# Fitting a minibinder to a Streptomyces NUDIX protein

The target is a NUDIX domain-containing protein from Streptomyces, and the binder is a helical minibinder of 94 residues.

Target sequence: MRAPGHPLTAALLLRDTAGRVLLLHPRDRTYWQLPGGLVEANESPRAAARREAREETGLDIEPGPLHVVEWVPARTAGRRGRLAFVFTAPTLTAGQIAGIRLQPEEIDAYQLVPPSRAHVLLHPRIAARLRRGPYYREAPFPERTHS

Starting design: SEAEELLKELKEVNEKVEKIIEKYEKNGSLSPEDLEELYDLRNEYLDIEFDVYGFGSPKKYLSLIASSEEEAETIMEYLKTIRQKLNAIMKALQ

Predicted starting complex, target first:
């Protein structure tokens, strides 16, 4: 019997020269996201971040140092927790931004936004990842609220 | 399975959202209790959206957990439908 497996995700924190963050809006979603996605078999998280950014935006960006890896616990007993990696990247040039070509089947918009607006557009748990802090973090279990 | 549990959650959320929408359509407003439940359902939906769409294509994630393409498509349709219903009633209440 093999050890249990957990899904991995990987994303790039892409910024322009003004410090704005590149966000993508996936079709049929409430929240915006960083460029990224699931890590495939025999693929490193760094390679996945690069591949996903290229697929989603047409940009081929060599990822920089790790910004954060976060354990995301399963919300319910029938589901698996995951690790989410976010890498930094070199500052985008004006030419790179002009060359963005979205993957039309999955992404309907992109925007470069100040960090304060990114914190509004992203899911709160993803927005929390943008903050500086320890490289390894654990997301809390979601609370159920009545308000 | 993961997909069966996810689908069960989505069906329950959808049913409850529909009941609230029916009350709103009948009465032109919601009681404080129903409004509180609506916000709880919206939060529950957003947690499910996060679970499915964390960082990327739902198609890849759902292919890991679903037993068929039809099951994956059903999950996607529930997510889209619930989101649209919530957006509509939240806008109407503003």
């Amino acid at each position: 019997m093999r050890a249990p497996g957990h899904p991995l995700t990987a994303a790039l924190l892409l910024r322009d020269t003004a410090g704005r963050v590149l966000l993508l809006h996936p079709r049929d979603r409430t929240y915006w996201q960083l460029p990224g996605g699931l890590v495939e078999a025999n693929e490193s998280p760094r390679a996945a971040a690069r591949r996903e950014a290229r697929e989603e935006t047409g940009l081929d960006i060599e990822p920089g140092p790790l910004h954060v890896v976060e354990w995301v616990p399963a919300r319910t007993a029938g589901r698996r927790g995951r690790l989410a990696f976010v890498f930094t990247a070199p500052t985008l040039t004006a030419g790179q931004i002009a060359g963005i070509r979205l993957q039309p089947e999955e992404i309907d918009a992109y925007q470069l936004v100040p960090p304060s607006r990114a914190h509004v557009l992203l899911h709160p748990r993803i927005a929390a990842r943008l903050r500086r802090g320890p490289y390894y973090r654990e997301a809390p279990f979601p609370e159920r609220t009545h308000s | 399975s993961e997909a069966e549990e996810l689908l069960k959650e989505l069906k329950e959320v959808n049913e409850k959202v529909e009941k609230i929408i029916e009350k709103y359509e009948k009465n032109g407003s919601l009681s404080p209790e129903d409004l509180e439940e609506l916000y709880d359902l919206r939060n529950e939906y957003l947690d499910i959206e996060f679970d499915v769409y964390g960082f990327g294509s739902p198609k890849k994630y759902l292919s890991l957990i679903a037993s068929s393409e039809e099951e994956a498509e059903t999950i996607m349709e529930y997510l889209k439908t619930i989101r649209q219903k919530l957006n509509a009633i939240m806008k109407a209440l503003q």

Helix 2 of the binder supplies much of the starting interface. Its F50 and F55 rest on largely nonpolar patches that share target I126, while its acidic residues, along with those of helix 1, face target arginines. Helices 3 and 4 add contacts around target L38 and D28, respectively.

All structures and binding effects here are computed, not measured.

## The helix 2 aromatics and their flanks

The first round makes Y39L, F50Y, F55S and R83E. Binder Y39 has no steady contact, F50 lies against target V72, H123, R125 and I126, F55 covers a patch including T9 and I126, and R83 pairs with target D28. Predicted engagement of the target persists essentially unchanged, so the starting design stays.

Y50 keeps the old packing and hydrogen-bonds to target R129, S55 makes a backbone hydrogen bond with L38, and E83 pairs with R29. These gains may offset the lost aromatic packing.

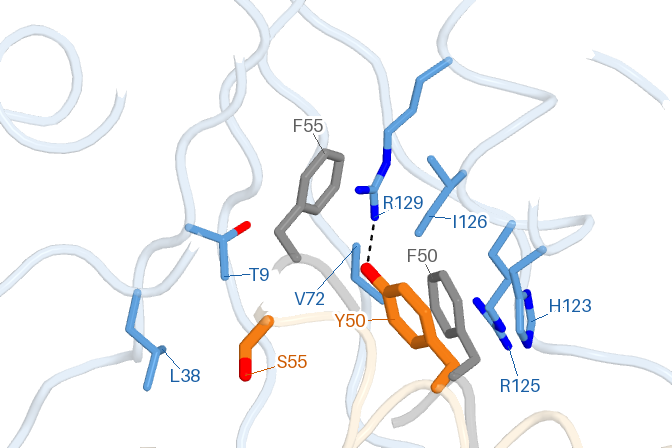
F50Y and F55S near target L38, I126 and R129, with old side chains gray, new ones orange and target residues blue. Throughout, dashed lines are the polar contacts of just the one model drawn; a bond that most other predictions lack is treated as absent in the text.

Next come L6G and K60F. Binder L6 grazes target R79, and K60 forms salt bridges with target E40 and E52. With this pair, predicted affinity falls. F60 settles against target L38 but cannot replace the charge pairing, and glycine may loosen helix 1.

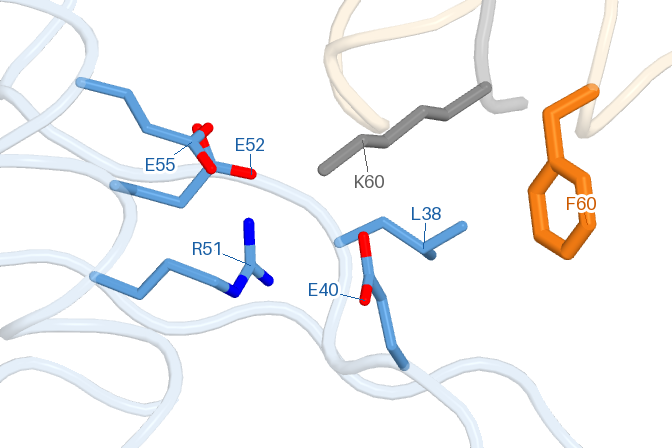
K60F beside target L38, E40 and E52.

E2D and R83A alter residues that form salt bridges with target R80 and D28, respectively. The computed verdict is unfavorable. The variant has no reliable placement on the target, but shortening both side chains plausibly weakens two anchors at once.

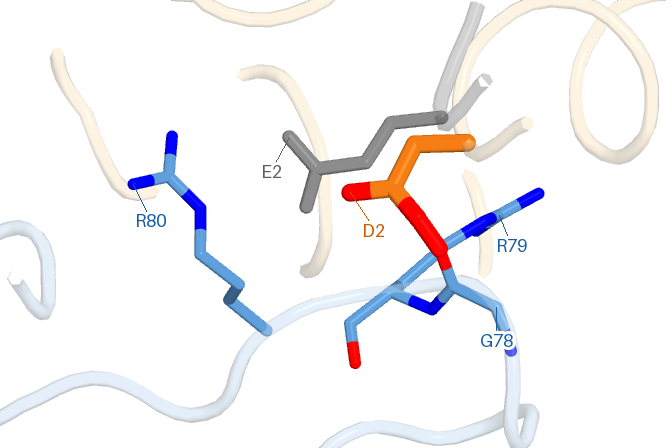
E2D beside target R79 and R80.

E49N replaces a glutamate that lies against target R29 and hydrogen-bonds to T30, while G56A changes a glycine that brushes target G36 and G37. Modelled engagement wanes. A56 gains a backbone hydrogen bond to R29, but N49 holds no steady contact, and binder L46 slips off T30. Losing hold of that target loop is a likely cost.

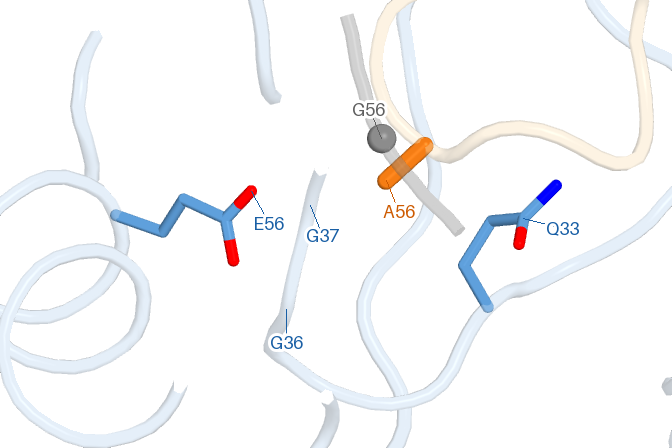
G56A near target Q33, G36 and G37.

Another round combines L6D, D47R, E49Y and F55A. The original residues touch target R79 (lightly), R75, the R29–T30 loop and the I126 patch, in that order. Expected affinity drops sharply, and no dependable pose emerges. Placing an arginine beside target R75 may cause repulsion, though any of the substitutions could contribute.

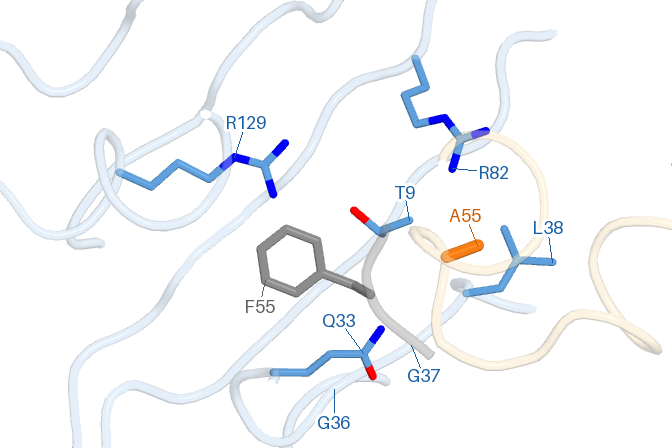
F55A near target T9, G37, L38 and R129.

L6K, E49Y, Y53T and K80A follow. Besides L6 and E49, these replace Y53, which rests on target R29 and bonds through its backbone to Q33, and K80, which skims target D28. The prediction is strongly unfavorable. The pose is uncertain, but disturbing two neighbors of R29 together could explain the result.

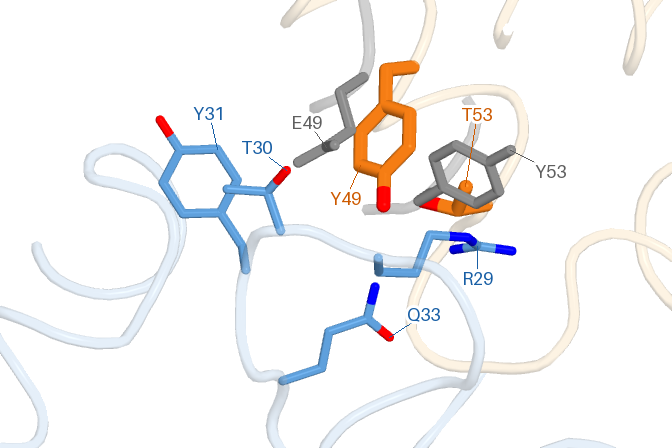
E49Y and Y53T beside target R29, T30 and Q33.

## Helix 1 and the target's loops

E9W, G56D, K60E and L64Q arrive together. Binder E9 pairs with target R75 and R79, K60 pairs with E40 and E52, and G56 and L64 make only glancing contacts. Predicted engagement weakens, with no trustworthy pose. Charge is a plausible cause, since tryptophan cannot form E9's salt bridges and E60 would face other glutamates.

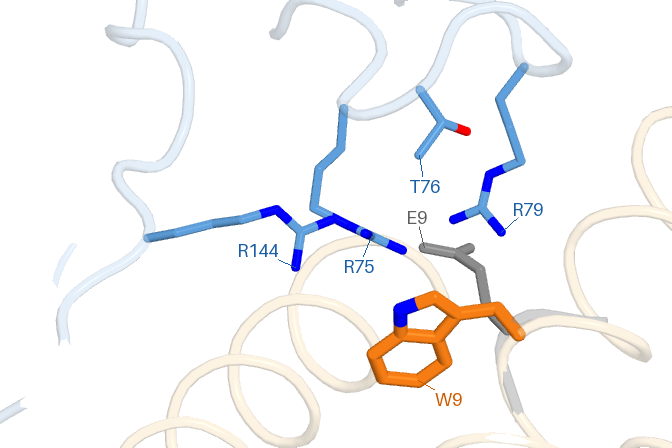
E9W, laid onto the earlier design's pose, near target R75 and R79.

E5D shortens a residue that barely reaches target G78, and E36Y changes one with no steady contact. Computed affinity holds about steady, and neither is kept. D5 only brushes target A77 and G78, and Y36 finds no partner, as might be expected at the margins.

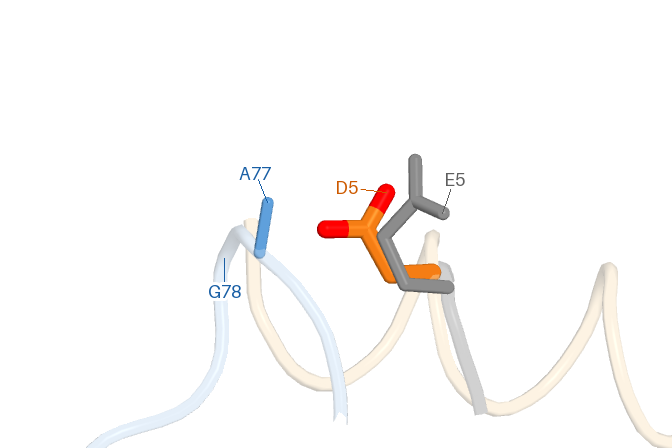
E5D beside target A77 and G78.

L6F and E49I revisit the light contact with target R79 and the hydrogen bonds to T30. The modelled effect on binding is unfavorable. No convincing pose is available, though isoleucine's side chain cannot hydrogen-bond as glutamate's does.

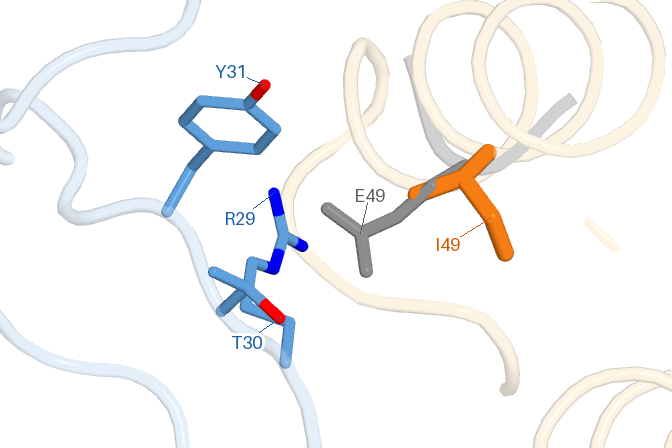
E49I beside target R29, T30 and Y31.

## Around target R29 and Q33

L46A, E49S, S57K and P58W form the next set. Binder L46 lies against target T30 and Y31, E49 holds R29 and T30, S57 hydrogen-bonds to E106, and P58 touches R29. Engagement is predicted to decline. The placement is unresolved, but smaller side chains at 46 and 49 may leave the target loop poorly supported.

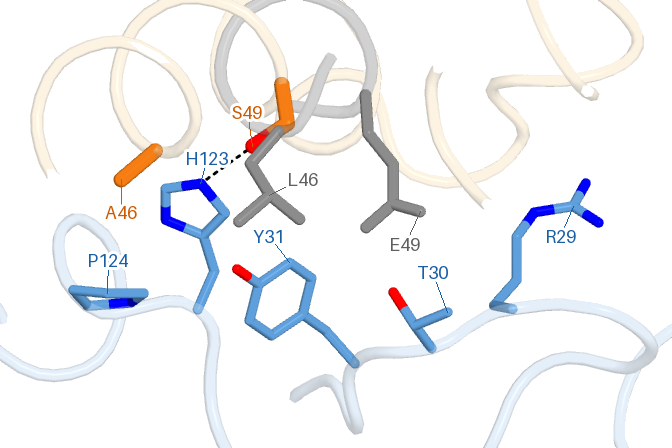
E49S and L46A near target R29, T30 and Y31.

The next round makes Y45F, M76E, E77K and R83Q. Binder Y45 grazes target T30, M76 and E77 have no steady partners, and R83 pairs with D28. Expected affinity stays about level, and the starting design remains the best so far.

Q83 hydrogen-bonds to target T30, while binder E49 loses its packing and backbone bond there. As with R83E, the salt bridge to D28 looks dispensable when another polar contact replaces it.

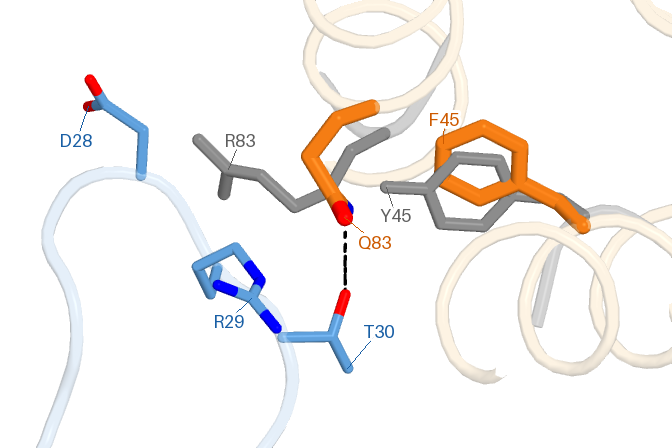
R83Q and Y45F near target D28, R29 and T30.

F50Q and R83H change the phenylalanine on the target's H123–I126 patch and the arginine paired with D28. The computed effect is strongly favorable, and both are carried forward in the new best design so far.

Q50 still packs against target H123 and I126 and adds a hydrogen bond to Q33. H83 keeps the bond to D28's backbone and the contact with R29, while binder E44 and D47 gain salt bridges to target R75. Glutamine may suit this partly polar site, and histidine reduces positive charge near R29, but neither substitution is tested alone.

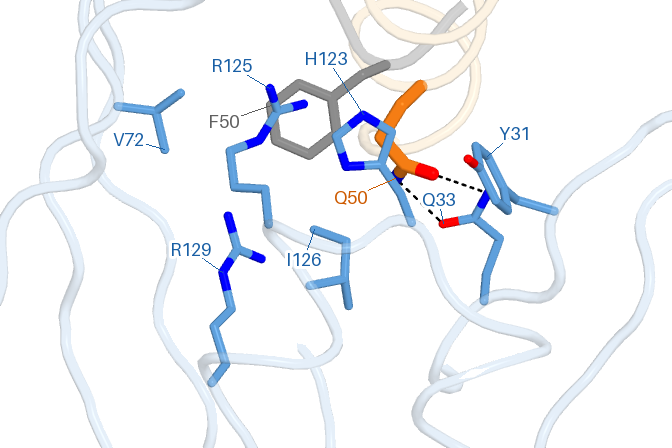
F50Q among target Q33, H123, R125 and I126.

On that background come L6K, E49L, Y53Q and K60V. L6 still skims target R79, E49 now forms a salt bridge with R29, Y53 rests on R29, and K60 pairs with E40 and E52. Modelled engagement falls steeply, leaving no credible pose. Removing charged partners from two separate patches is a likely contributor.

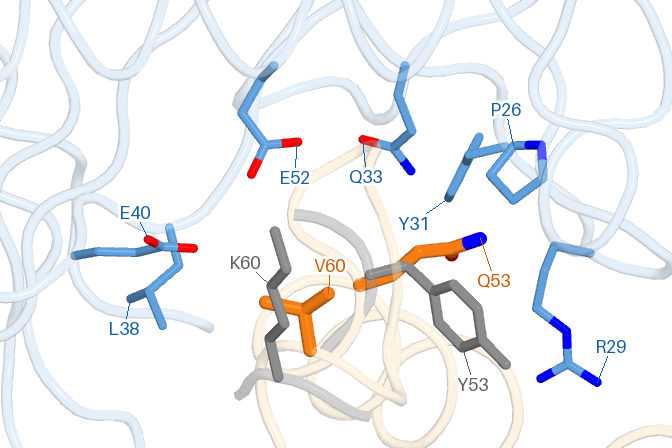
K60V and Y53Q, laid onto the earlier design's pose, near target R29, L38, E40 and E52.

## The target's tail and arginine cluster

V13I, E44D, S57N and P58Y are tried together. Binder E44 pairs with target R75 and S57 bonds to E106, while V13 and P58 have no steady contact in the best design so far. Predicted affinity rises, and all four are kept.

D44 retains the salt bridge and hydrogen-bonds to T145 and H146 in the target's C-terminal tail. I13 also meets H146, and binder E9 pairs with R144. Since N57 and Y58 barely reach the target, the tail contacts seem the likelier explanation.

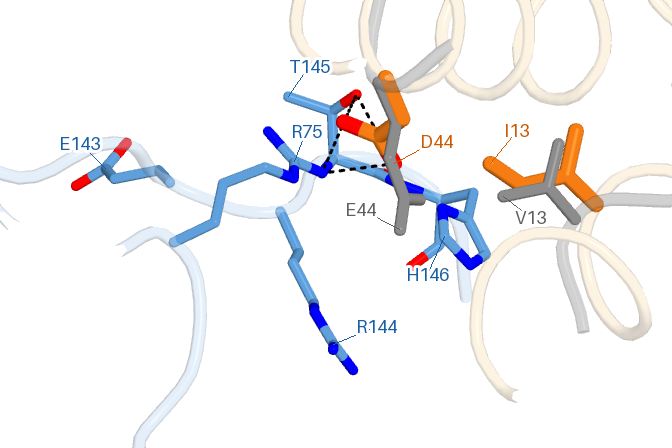
E44D and V13I near target R75, R144, T145 and H146.

N14L, K16N, G54D and L64F come next. Binder K16 bonds to the backbone of target S147, G54 brushes Q33, and N14 and L64 lack steady contacts. The predicted effect on binding is favorable, and this set is kept too.

D54 forms salt bridges with target R82, R125 and R129, and F64 packs against P7 and R80. L14 makes no steady contact and N16 only grazes H146. An acid amid the arginines and added aromatic packing probably outweigh the loss of some tail contacts.

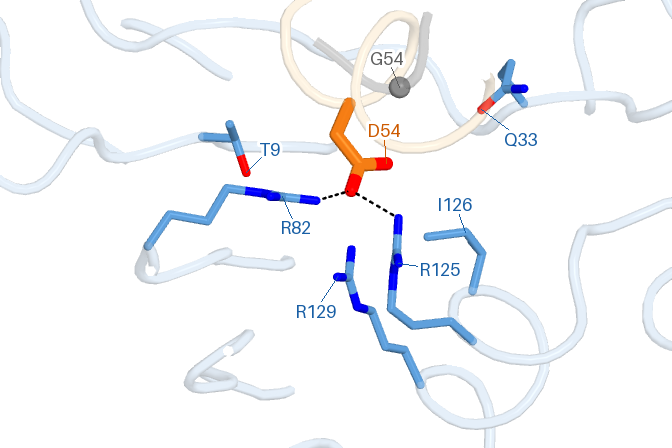
G54D among target R82, R125 and R129.

## What this target wants

The best design overall carries V13I, N14L, K16N, E44D, F50Q, G54D, S57N, P58Y, L64F and R83H. It is predicted to bind far better than the start, with a confidently modelled interface.

Final design: SEAEELLKELKEILENVEKIIEKYEKNGSLSPEDLEELYDLRNDYLDIEQDVYDFGNYKKYLSFIASSEEEAETIMEYLKTIHQKLNAIMKALQ

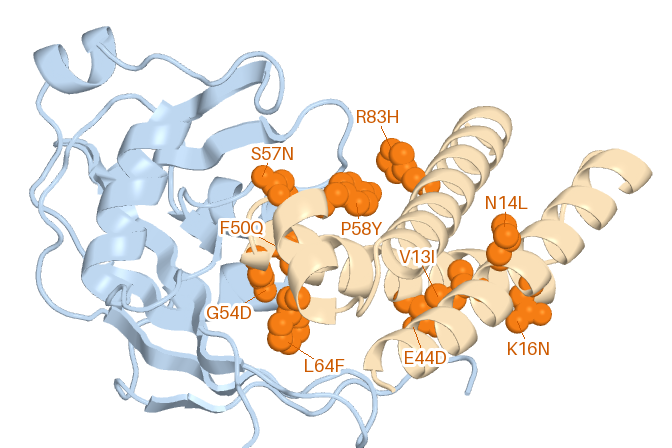
The whole final complex, with the target pale blue, the binder pale orange and side chains that differ from the start as orange spheres.

The predictions favor an acidic binder face against this arginine-rich surface. Binder E2 meets target R80; E9, D44 and D47 meet R75; E49 meets R29; and D51 and D54 meet the cluster around R82 and R125. D44 also holds the tail.

Between those charges, the models favor polar side chains that can both pack and hydrogen-bond, namely Q50 at target Q33 and H83 at D28 and R29. Binder Y53 and Y58 cover R29, while F55 and F64 pack around target P7, although a variant with serine at 55 holds level.

The predictions discourage replacing binder E49, L6 or K60, since every variant that does so fares worse. They also argue against stripping acids that face target arginines. Because the substitutions always come in groups, these preferences are firmer for the combinations than for any single position.